# Side-chain swaps in an antibody Fv directed at an archaeal plasmid stabilization protein

The target was a plasmid stabilization system protein from Archaea, possibly a single domain of it. The site lay mainly on helices bearing both charged and hydrophobic side chains, and extended to a strand and the N-terminal loop.

Target sequence: MGRYSVLISKKADKFLSSKIDKKIKRKILDEILDLEDFPFLALSHDMAKIKGRDNYYRFRIGSVRIIFRIEKSDRKIFIEKIDLRGSAYK

Starting Fv: VH: EVQLVQSGAEVKKPGESLKISCKGSGYTFTFADIGWVRQMPGKGLEWMGIINPEESETRYSPSFQGQVTISADKSISTAYLQWSSLKASDTAMYYCARARRKDYFYVLDIWGQGTMVTVSS VL: DIQMTQSPSTLSASVGDRVTITCRASQSISNYLAWYQQRPGKAPKLLIYKASTLHSGVPSRFSGSGSGTEFTLTISSLQPDDFATYYCQHSDKSPPTLTFGQGTKVEIK

Here is the predicted structure of the unmutated complex.
């Protein structure tokens, strides 16, 4: 079984370049690379399919939410958005 | 399609300089570190050093500190290993590998094909 | 510095055999250990990390166990592609340093 290539949108890349703690950023980046092993992720992830949107998924790392899309035929995963969940905005 | 592709084999003389390359594709290069590993003919694996390509932050094994230079150009997703003056004892296979941090240690999850460097008179 | 010592250095086996390779750390490293396979003439590849977690795409005949100072890699039924040299590896988290064991060569009997 081949690994997925994980691609980052311009919007997601801009979030990663923002003012976030370096240790949290490194964790986010490593967790994004774990998507290469979809659906055979060895670690438990807080991941769910997005209702009403084919091939779209979300998963969470603490207060950070990641939205991604899967193209199975090309074996590609597109990171569409990374943001902070509402609790981070108070 | 996640891979690291290294530059081709080199045959050099003692005292010559050399820079070999390791190009990453299929992933965002700055999301992980790149490690370099030496394997002398018939011998085991030896860690040489590691670089964070986003910040160009390097860490060398004590055995290789001052012996080689590790660098990266993130704009072309490439890491480098270089010598200013090769010795015959530098004859070896050199691997680059993608280094990922899992909890409290690094693992090398993707390896390049290797670059054979032969240094002889 | 932590030393990683593998045993045996060389092992002869037949297809179908159960093979066990041992890695010993000079001091406790919890479960922070990885195993690599290197086939003749090829680059190493990751088999197992965190002592027992199978890397993606690695056949289920490979398994790892242990914690602290003693670790084992087991191949439940040796296949032709498994004749290779196996390395254990530990690393410190900060600053990063990586240490390999000396290797265990599995040869055809």
């Amino acid at each position: 079984m081949g690994r997925y290539s994980v691609l980052i949108s311009k919007k997601a890349d801009k979030f990663l370049s923002s003012k976030i703690d370096k240790k949290i950023k490194r964790k986010i980046l490593d967790e994004i690379l774990d998507l290469e092993d979809f659906p055979f992720l060895a670690l438990s992830h807080d991941m769910a399919k997005i209702k009403g949107r084919d091939n779209y998924y979300r998963f969470r790392i603490g207060s950070v939410r990641i939205i991604f899309r899967i193209e199975k035929s090309d074996r590609k995963i597109f990171i569409e958005k990374i943001d902070l969940r509402g609790s981070a905005y108070k | 399609e996640v891979q690291l592709v290294q530059s081709g084999a080199e045959v050099k003389k003692p005292g010559e300089s050399l820079k070999i390359s390791c190009k990453g594709s299929g992933y965002t290069f700055t999301f992980a570190d790149i490690g370099w590993v030496r394997q002398m003919p018939g011998k085991g694996l030896e860690w040489m050093g590691i670089i964070n390509p986003e910040e160009s932050e390097t860490r060398y094994s004590p055995s290789f500190q001052g012996q080689v230079t590790i660098s990266a150009d993130k704009s072309i997703s490439t890491a480098y290993l270089q010598w200013s003056s090769l010795k015959a004892s530098d004859t070896a296979m050199y691997y680059c590998a993608r280094a990922r941090r899992k909890d409290y240690f690094y693992v090398l999850d993707i390896w390049g094909q290797g670059t054979m460097v032969t240094v002889s008179s | 510095d932590i030393q990683m010592t593998q045993s045996p250095s060389t092992l002869s086996a037949s297809v179908g055999d159960r093979v066990t390779i041992t890695c010993r750390a000079s001091q406790s490293i919890s479960n922070y250990l990885a195993w690599y396979q290197q086939r003749p003439g090829k680059a190493p590849k990751l088999l197992i990390y965190k002592a027992s977690t199978l890397h993606s795409g690695v056949p289920s005949r490979f398994s790892g166990s242990g914690s602290g100072t003693e670790f084992t890699l087991t191949i439940s039924s040796l296949q032709p592609d498994d004749f290779a040299t196996y390395y254990c590896q530990h690393s410190d988290k900060s600053p990063p340093t990586l240490t390999f064991g000396q290797g265990t060569k599995v040869e055809i009997k």

Numbering is sequential along each chain rather than following an antibody scheme. All structures and binding changes were computed, and none was confirmed by measurement. Each mutant was built from and compared with the current lead, initially the starting Fv.

## 1. Heavy-chain positions 32 and 52

After alanine 32 was swapped to phenylalanine and asparagine 52 to glutamate, predicted binding deteriorated sharply. Heavy-chain Ala32 (CDR-H1) had only grazed target Leu33, and heavy-chain Asn52 (CDR-H2) target Arg26. The mutant gave no reliable pose, and neither swap could be blamed individually.

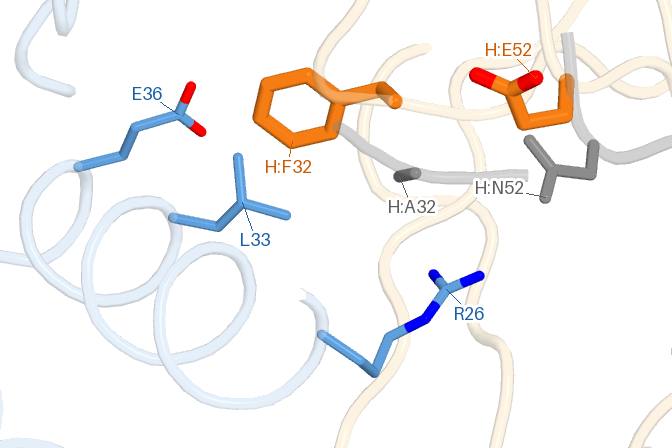
Heavy-chain Ala32 to Phe and Asn52 to Glu with target Arg26, Leu33 and Glu36, old side chains gray, new ones orange and target residues blue. Throughout, dashed lines are the polar contacts of just the one model drawn; the text goes by what most predictions agree on, which may be fewer bonds.

## 2. Heavy-chain position 31

Following phenylalanine 31 to tyrosine, computed affinity was maintained. In CDR-H1, the phenylalanine had rested on target Ile8, Leu16, Leu29, Ile32 and Leu33. Tyrosine kept this hydrophobic packing except at Leu16, suggesting that the hydroxyl was tolerated without benefit. The lead was unchanged.

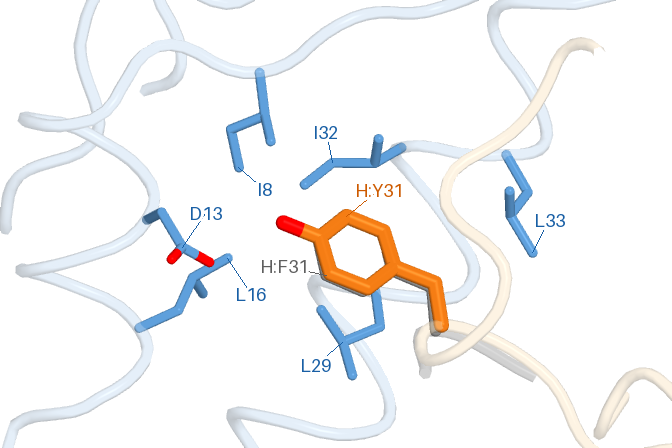
Heavy-chain Phe31 to Tyr with target Ile8, Asp13, Leu16, Leu29, Ile32 and Leu33.

## 3. Heavy-chain position 100 and light-chain position 49

The mutant combining heavy-chain arginine 100 to asparagine with light-chain tyrosine 49 to serine was predicted to bind less tightly. The CDR-H3 arginine had formed salt bridges with target Asp30 and Asp34, hydrogen-bonded to the Asp30 backbone and leaned on Leu33. Asparagine, short and neutral, held no stable contact, and the pose changed. Neither residue at framework position 49 engaged the target steadily, making the arginine's removal the likelier cause.

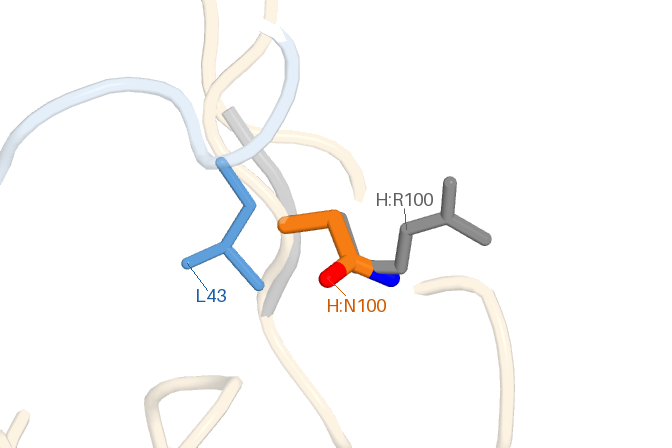
Heavy-chain Arg100 to Asn with target Leu43, the old binder overlaid on the new pose.

## 4. Heavy-chain position 102

The lysine 102 to glycine mutant was expected to bind far more weakly. This CDR-H3 lysine had also paired with target Asp30 and Asp34, and without it no dependable pose emerged. The acidic patch probably needed its charge, although glycine may also have loosened the loop.

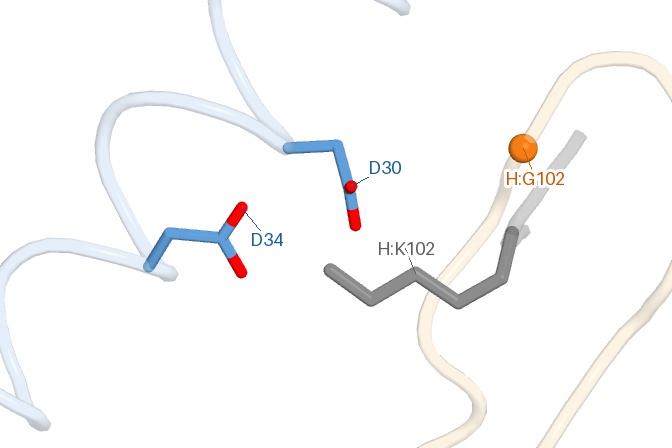
Heavy-chain Lys102 to Gly with target Asp30 and Asp34, overlaid on the earlier pose.

## 5. Heavy-chain positions 55 and 110

With glutamate 55 swapped to tryptophan and isoleucine 110 to aspartate, modelled binding deteriorated greatly. The glutamate (CDR-H2) had formed a salt bridge with target Lys22, which tryptophan could not replace, while the isoleucine (CDR-H3) had merely brushed target Arg3. The mutant could not be placed with confidence.

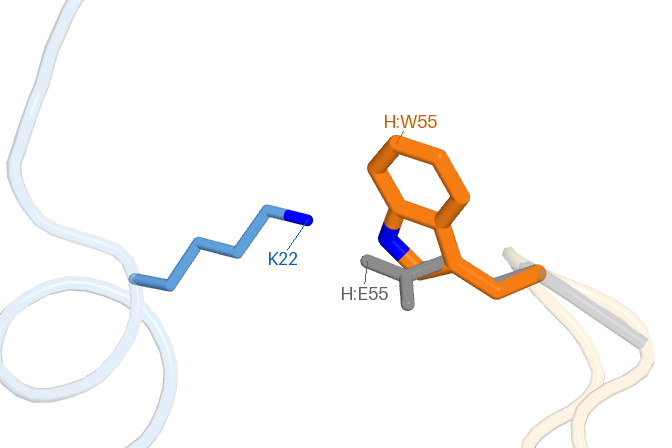
Heavy-chain Glu55 to Trp with target Lys22, overlaid on the earlier pose.

## 6. Heavy-chain position 100

Predicted affinity fell steeply following arginine 100 to proline, and the pose became uncertain. Like asparagine, proline lacked the charge and reach to engage target Asp30 and Asp34, and its ring may also have distorted CDR-H3.

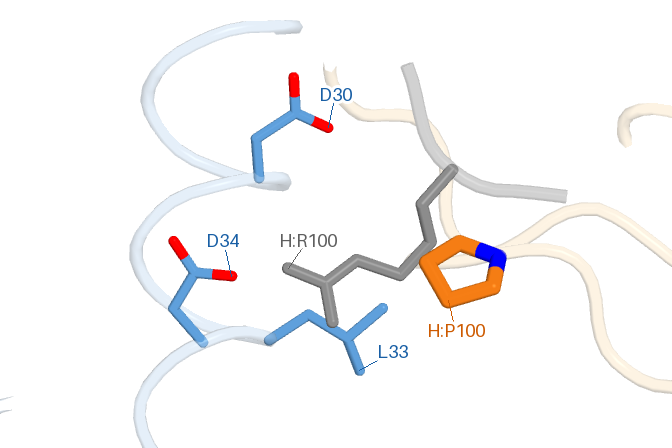
Heavy-chain Arg100 to Pro with target Asp30, Leu33 and Asp34.

## 7. Heavy-chain position 31

The phenylalanine 31 to isoleucine mutant was predicted to bind about as well as the current lead, which was retained. Isoleucine kept target Ile8, Leu29 and Leu33 but no longer reached Leu16 or Ile32. Heavy-chain Tyr27 left target Leu33, while the heavy-chain Gly26 backbone gained a hydrogen bond to target Ser5. Hydrophobic character seemed to matter more here than aromaticity.

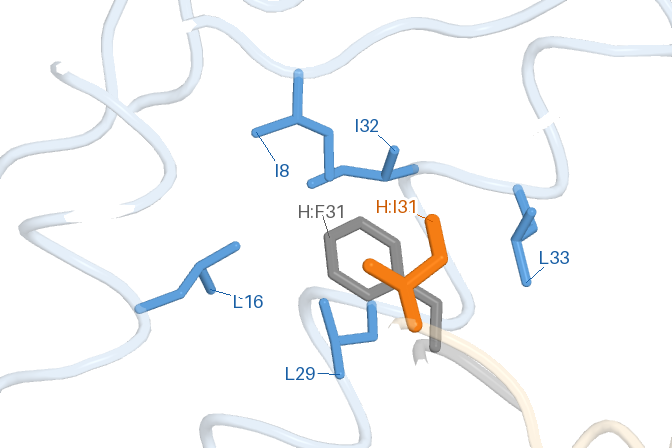
Heavy-chain Phe31 to Ile with target Ile8, Leu16, Leu29, Ile32 and Leu33.

## 8. Heavy-chain positions 32, 33 and 100 and light-chain position 55

Swapping heavy-chain alanine 32 to threonine, aspartate 33 to glutamate and arginine 100 to glycine, plus light-chain histidine 55 to tyrosine, was expected to weaken binding greatly. The aspartate (CDR-H1) had paired with target Arg26, and the histidine (CDR-L2) had hydrogen-bonded to target Arg3. No credible pose remained. Losing the arginine's salt bridges plausibly contributed, but the swaps could not be separated.

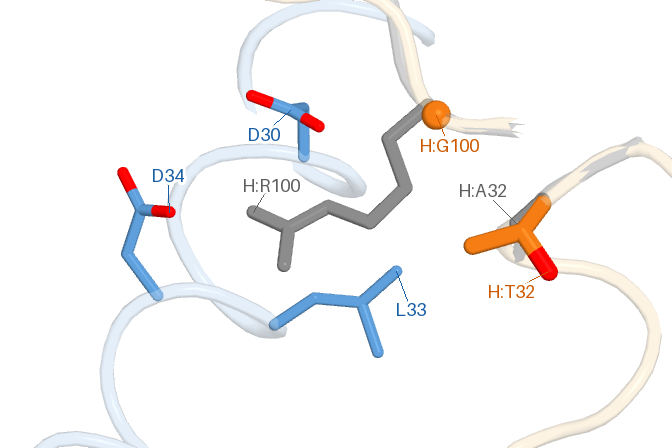
Heavy-chain Arg100 to Gly and Ala32 to Thr with target Asp30, Leu33 and Asp34, overlaid on the earlier pose.

## 9. Heavy-chain position 55

After glutamate 55 to tryptophan alone, predicted binding deteriorated. The pose was again unreliable, and a bulky neutral ring seemed a poor substitute for an acid beside target Lys22. The loss was milder than in mutant 5, implying that heavy-chain Asp110 had added harm there.

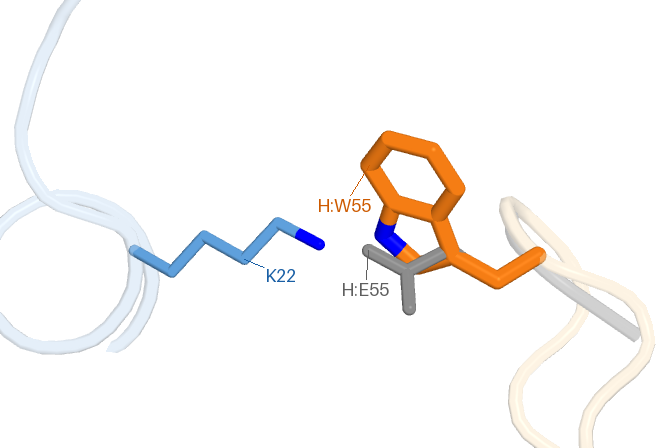
Heavy-chain Glu55 to Trp with target Lys22, overlaid on the earlier pose.

## 10. Heavy-chain positions 26 and 33

Following glycine 26 to glutamine and aspartate 33 to threonine, computed affinity decreased markedly. The CDR-H1 glycine had lightly touched target Ser5 and Val6, and the aspartate had paired with target Arg26. Without a trustworthy pose, crowding at the strand and loss of the salt bridge both remained possible explanations.

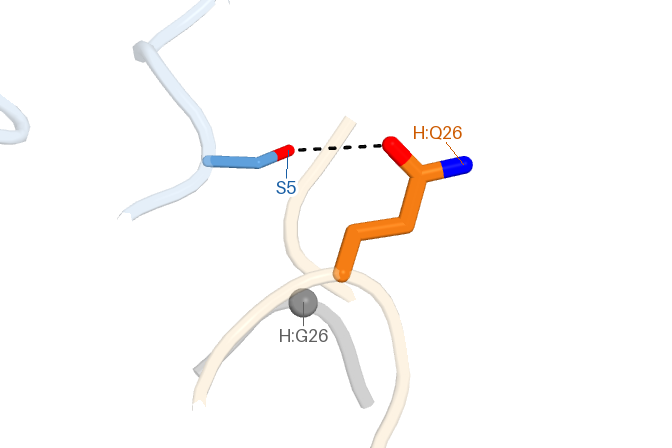
Heavy-chain Gly26 to Gln with target Ser5.

## 11. Heavy-chain position 98

The arginine 98 to glutamate mutant was predicted to bind far less tightly. The CDR-H3 arginine had formed a salt bridge with target Glu36, despite lying near the positive target Arg3. No convincing pose survived the charge reversal, which probably turned attraction to Glu36 into repulsion.

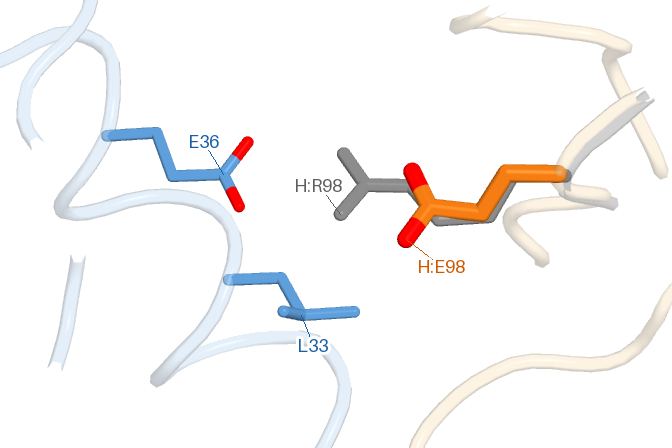
Heavy-chain Arg98 to Glu with target Leu33 and Glu36, overlaid on the earlier pose.

## 12. Heavy-chain positions 31 and 52

The mutant carrying phenylalanine 31 to tyrosine and asparagine 52 to phenylalanine was expected to bind about as tightly as the current lead. Tyrosine preserved the hydrophobic contacts, and the new phenylalanine still only skimmed target Arg26. Heavy-chain Glu54 and Glu55 gained salt bridges to target Lys25 and Arg26, respectively, without evident benefit. Neither swap was kept.

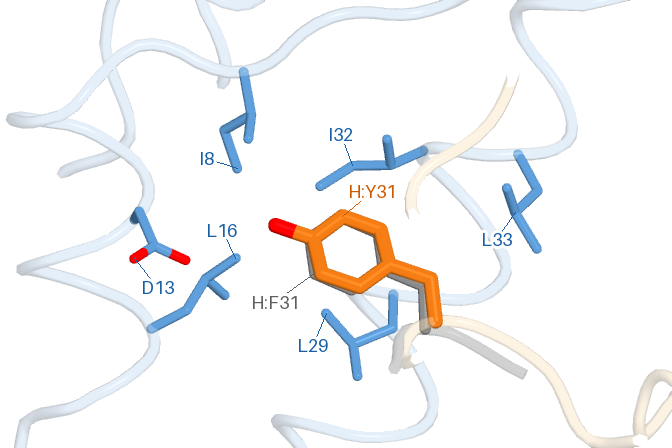
Heavy-chain Phe31 to Tyr with target Ile8, Asp13, Leu16, Leu29, Ile32 and Leu33.

## 13. Heavy-chain position 27

After tyrosine 27 to arginine, predicted binding improved greatly. The CDR-H1 tyrosine had rested on target Leu33, whereas arginine lay against Ile8 and Asp13 and formed a salt bridge with the latter. Its long aliphatic stem and charged tip apparently suited this border between hydrophobic and acidic surface. Heavy-chain Thr28 now packed against target Ile8 and Leu33, although light-chain His55 lost its hydrogen bond to target Arg3. This mutant became the current lead.

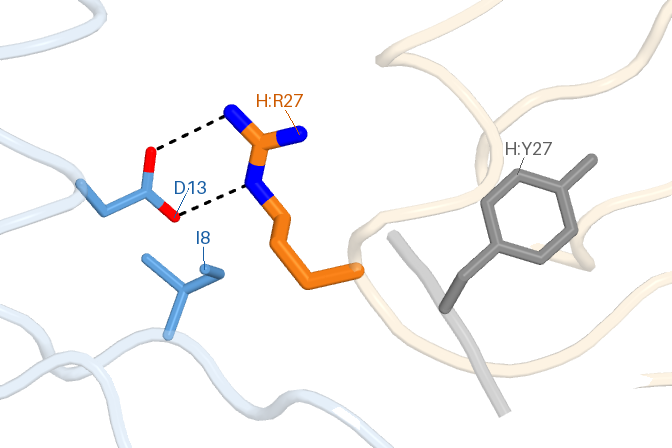
Heavy-chain Tyr27 to Arg with target Ile8 and Asp13, the old binder overlaid on the new pose.

## 14. Heavy-chain positions 27, 98, 101 and 102

Following arginine 27 to tyrosine, arginine 98 to histidine, arginine 101 to asparagine and lysine 102 to histidine, modelled affinity dropped sharply. Arginine 101 (CDR-H3) had lain against the like-charged target Arg26, while the others had paired with target Asp13, Glu36 and Asp34, respectively. No reliable pose was found, probably because largely neutral replacements could not sustain those salt bridges.

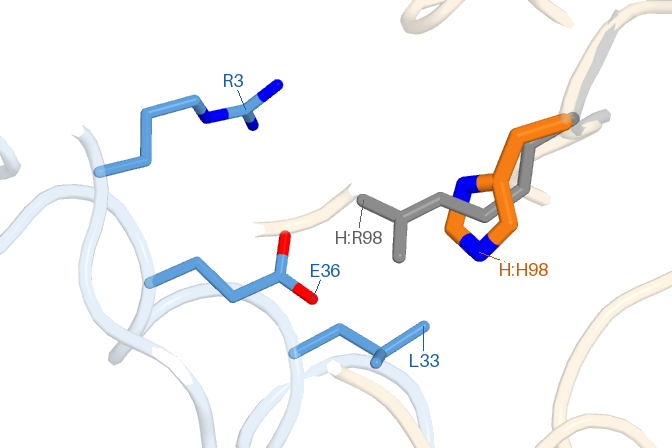
Heavy-chain Arg98 to His with target Arg3, Leu33 and Glu36, overlaid on the earlier pose.

## 15. Heavy-chain position 55 and light-chain position 56

The mutant combining heavy-chain glutamate 55 to aspartate with light-chain serine 56 to threonine was predicted to bind more tightly. In the current lead, the glutamate only grazed target Lys22, and aspartate made no lasting contact. The CDR-L2 threonine kept serine's packing on target Asp37, hydrogen-bonded to it and, along with light-chain His55, packed against target Arg3. Heavy-chain Arg100 lost its salt bridge to target Asp30. Threonine's extra methyl may have helped, but was not tested alone. Both swaps were carried forward.

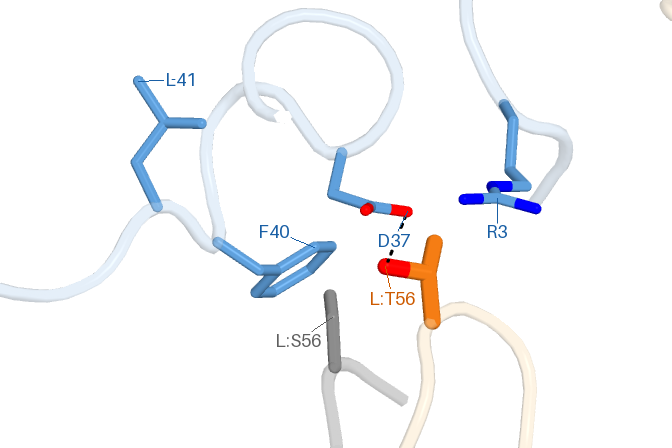
Light-chain Ser56 to Thr with target Arg3, Asp37, Phe40 and Leu41.

## 16. Heavy-chain positions 31 and 54

Swapping phenylalanine 31 to tyrosine and glutamate 54 to isoleucine was expected to weaken binding substantially. Isoleucine (CDR-H2) reached target Leu29, where glutamate had held no stable contact. Tyrosine hydrogen-bonded to target Asp13 but gave up Ile32, Leu33 and a backbone hydrogen bond to Arg26. Heavy-chain Arg27 and Thr28 also lost packing around target Ile8. Tolerated earlier, tyrosine may now have competed with the arginine near Asp13, although neither swap was isolated.

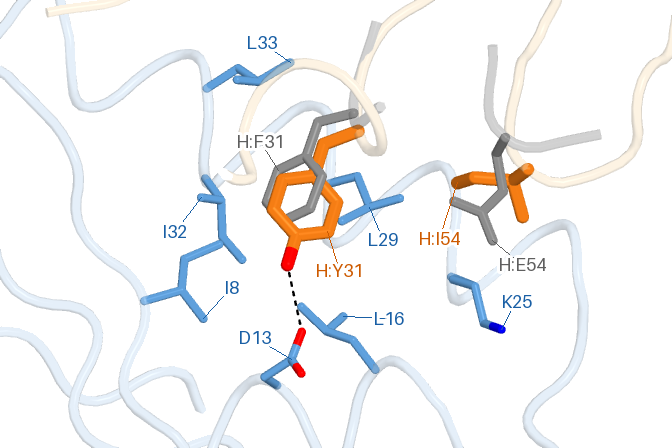
Heavy-chain Phe31 to Tyr and Glu54 to Ile with target Ile8, Asp13, Leu16, Lys25, Leu29, Ile32 and Leu33.

## 17. Heavy-chain positions 28, 54, 55 and 104

After threonine 28 to isoleucine, glutamate 54 to isoleucine, aspartate 55 to glutamate and tyrosine 104 to glycine, predicted binding improved. Heavy-chain Ile28 (CDR-H1) kept target Ile8 and exchanged Leu33 for Leu29. Heavy-chain Ile54 settled against target Lys22, Lys25, Arg26 and Leu29, and the restored, longer glutamate formed a salt bridge with Arg26. Position 104 (CDR-H3) had no steady contact before or after. Heavy-chain Phe31 withdrew from target Ile32 and Leu33, and heavy-chain Arg27 lost packing on Asp13 but kept the salt bridge. Added hydrophobic contact and charge pairing plausibly outweighed these losses, though no swap could be credited alone. All were kept.

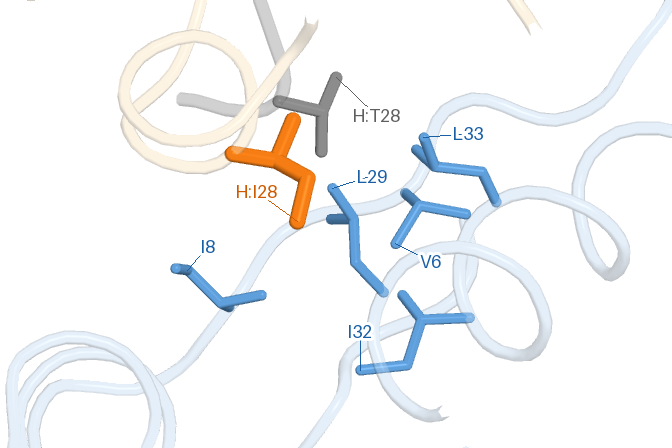
Heavy-chain Thr28 to Ile with target Val6, Ile8, Leu29, Ile32 and Leu33.

## The resulting design and the target's preferences

Mutant 17 was the best design, with a confidently modelled interface and predicted binding far stronger than at the start. It differed from the starting Fv by heavy-chain Arg27, Ile28, Ile54 and Gly104 and light-chain Thr56.

Final Fv: VH: EVQLVQSGAEVKKPGESLKISCKGSGRIFTFADIGWVRQMPGKGLEWMGIINPIESETRYSPSFQGQVTISADKSISTAYLQWSSLKASDTAMYYCARARRKDGFYVLDIWGQGTMVTVSS VL: DIQMTQSPSTLSASVGDRVTITCRASQSISNYLAWYQQRPGKAPKLLIYKASTLHTGVPSRFSGSGSGTEFTLTISSLQPDDFATYYCQHSDKSPPTLTFGQGTKVEIK

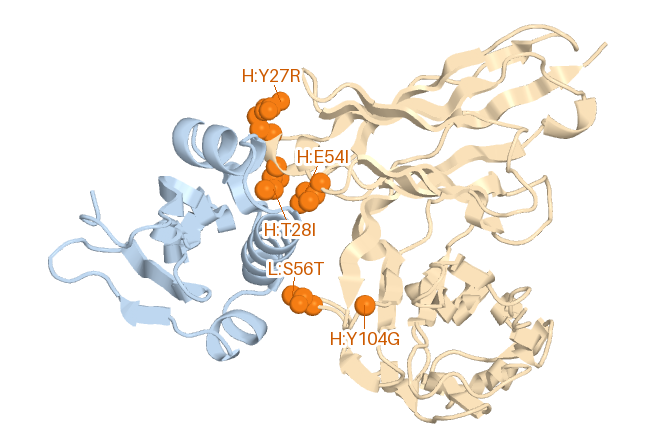
The final complex, with the target pale blue, the binder pale orange and side chains differing from the start as orange spheres.

The predictions favored hydrophobic cover of target Ile8, Leu16 and Leu29, supplied by heavy-chain Ile28, Phe31 and Ile54, surrounded by complementary charges. Long basic side chains suited heavy-chain position 27 against target Asp13, position 98 against Glu36, and positions 100 and 102 against the Asp30 and Asp34 patch. Acids at heavy-chain positions 33 and 55 matched target Arg26, and a small hydroxyl-bearing residue at light-chain position 56 suited target Asp37.

The predictions argued against removing or reversing the positive charge at heavy-chain positions 98, 100 and 102, and against tryptophan at 55. Less certainly, since these swaps came only in combination, they disfavored enlarging heavy-chain Gly26 or Ala32, placing an acid at heavy-chain position 110, and using tyrosine at heavy-chain position 31 alongside arginine at 27.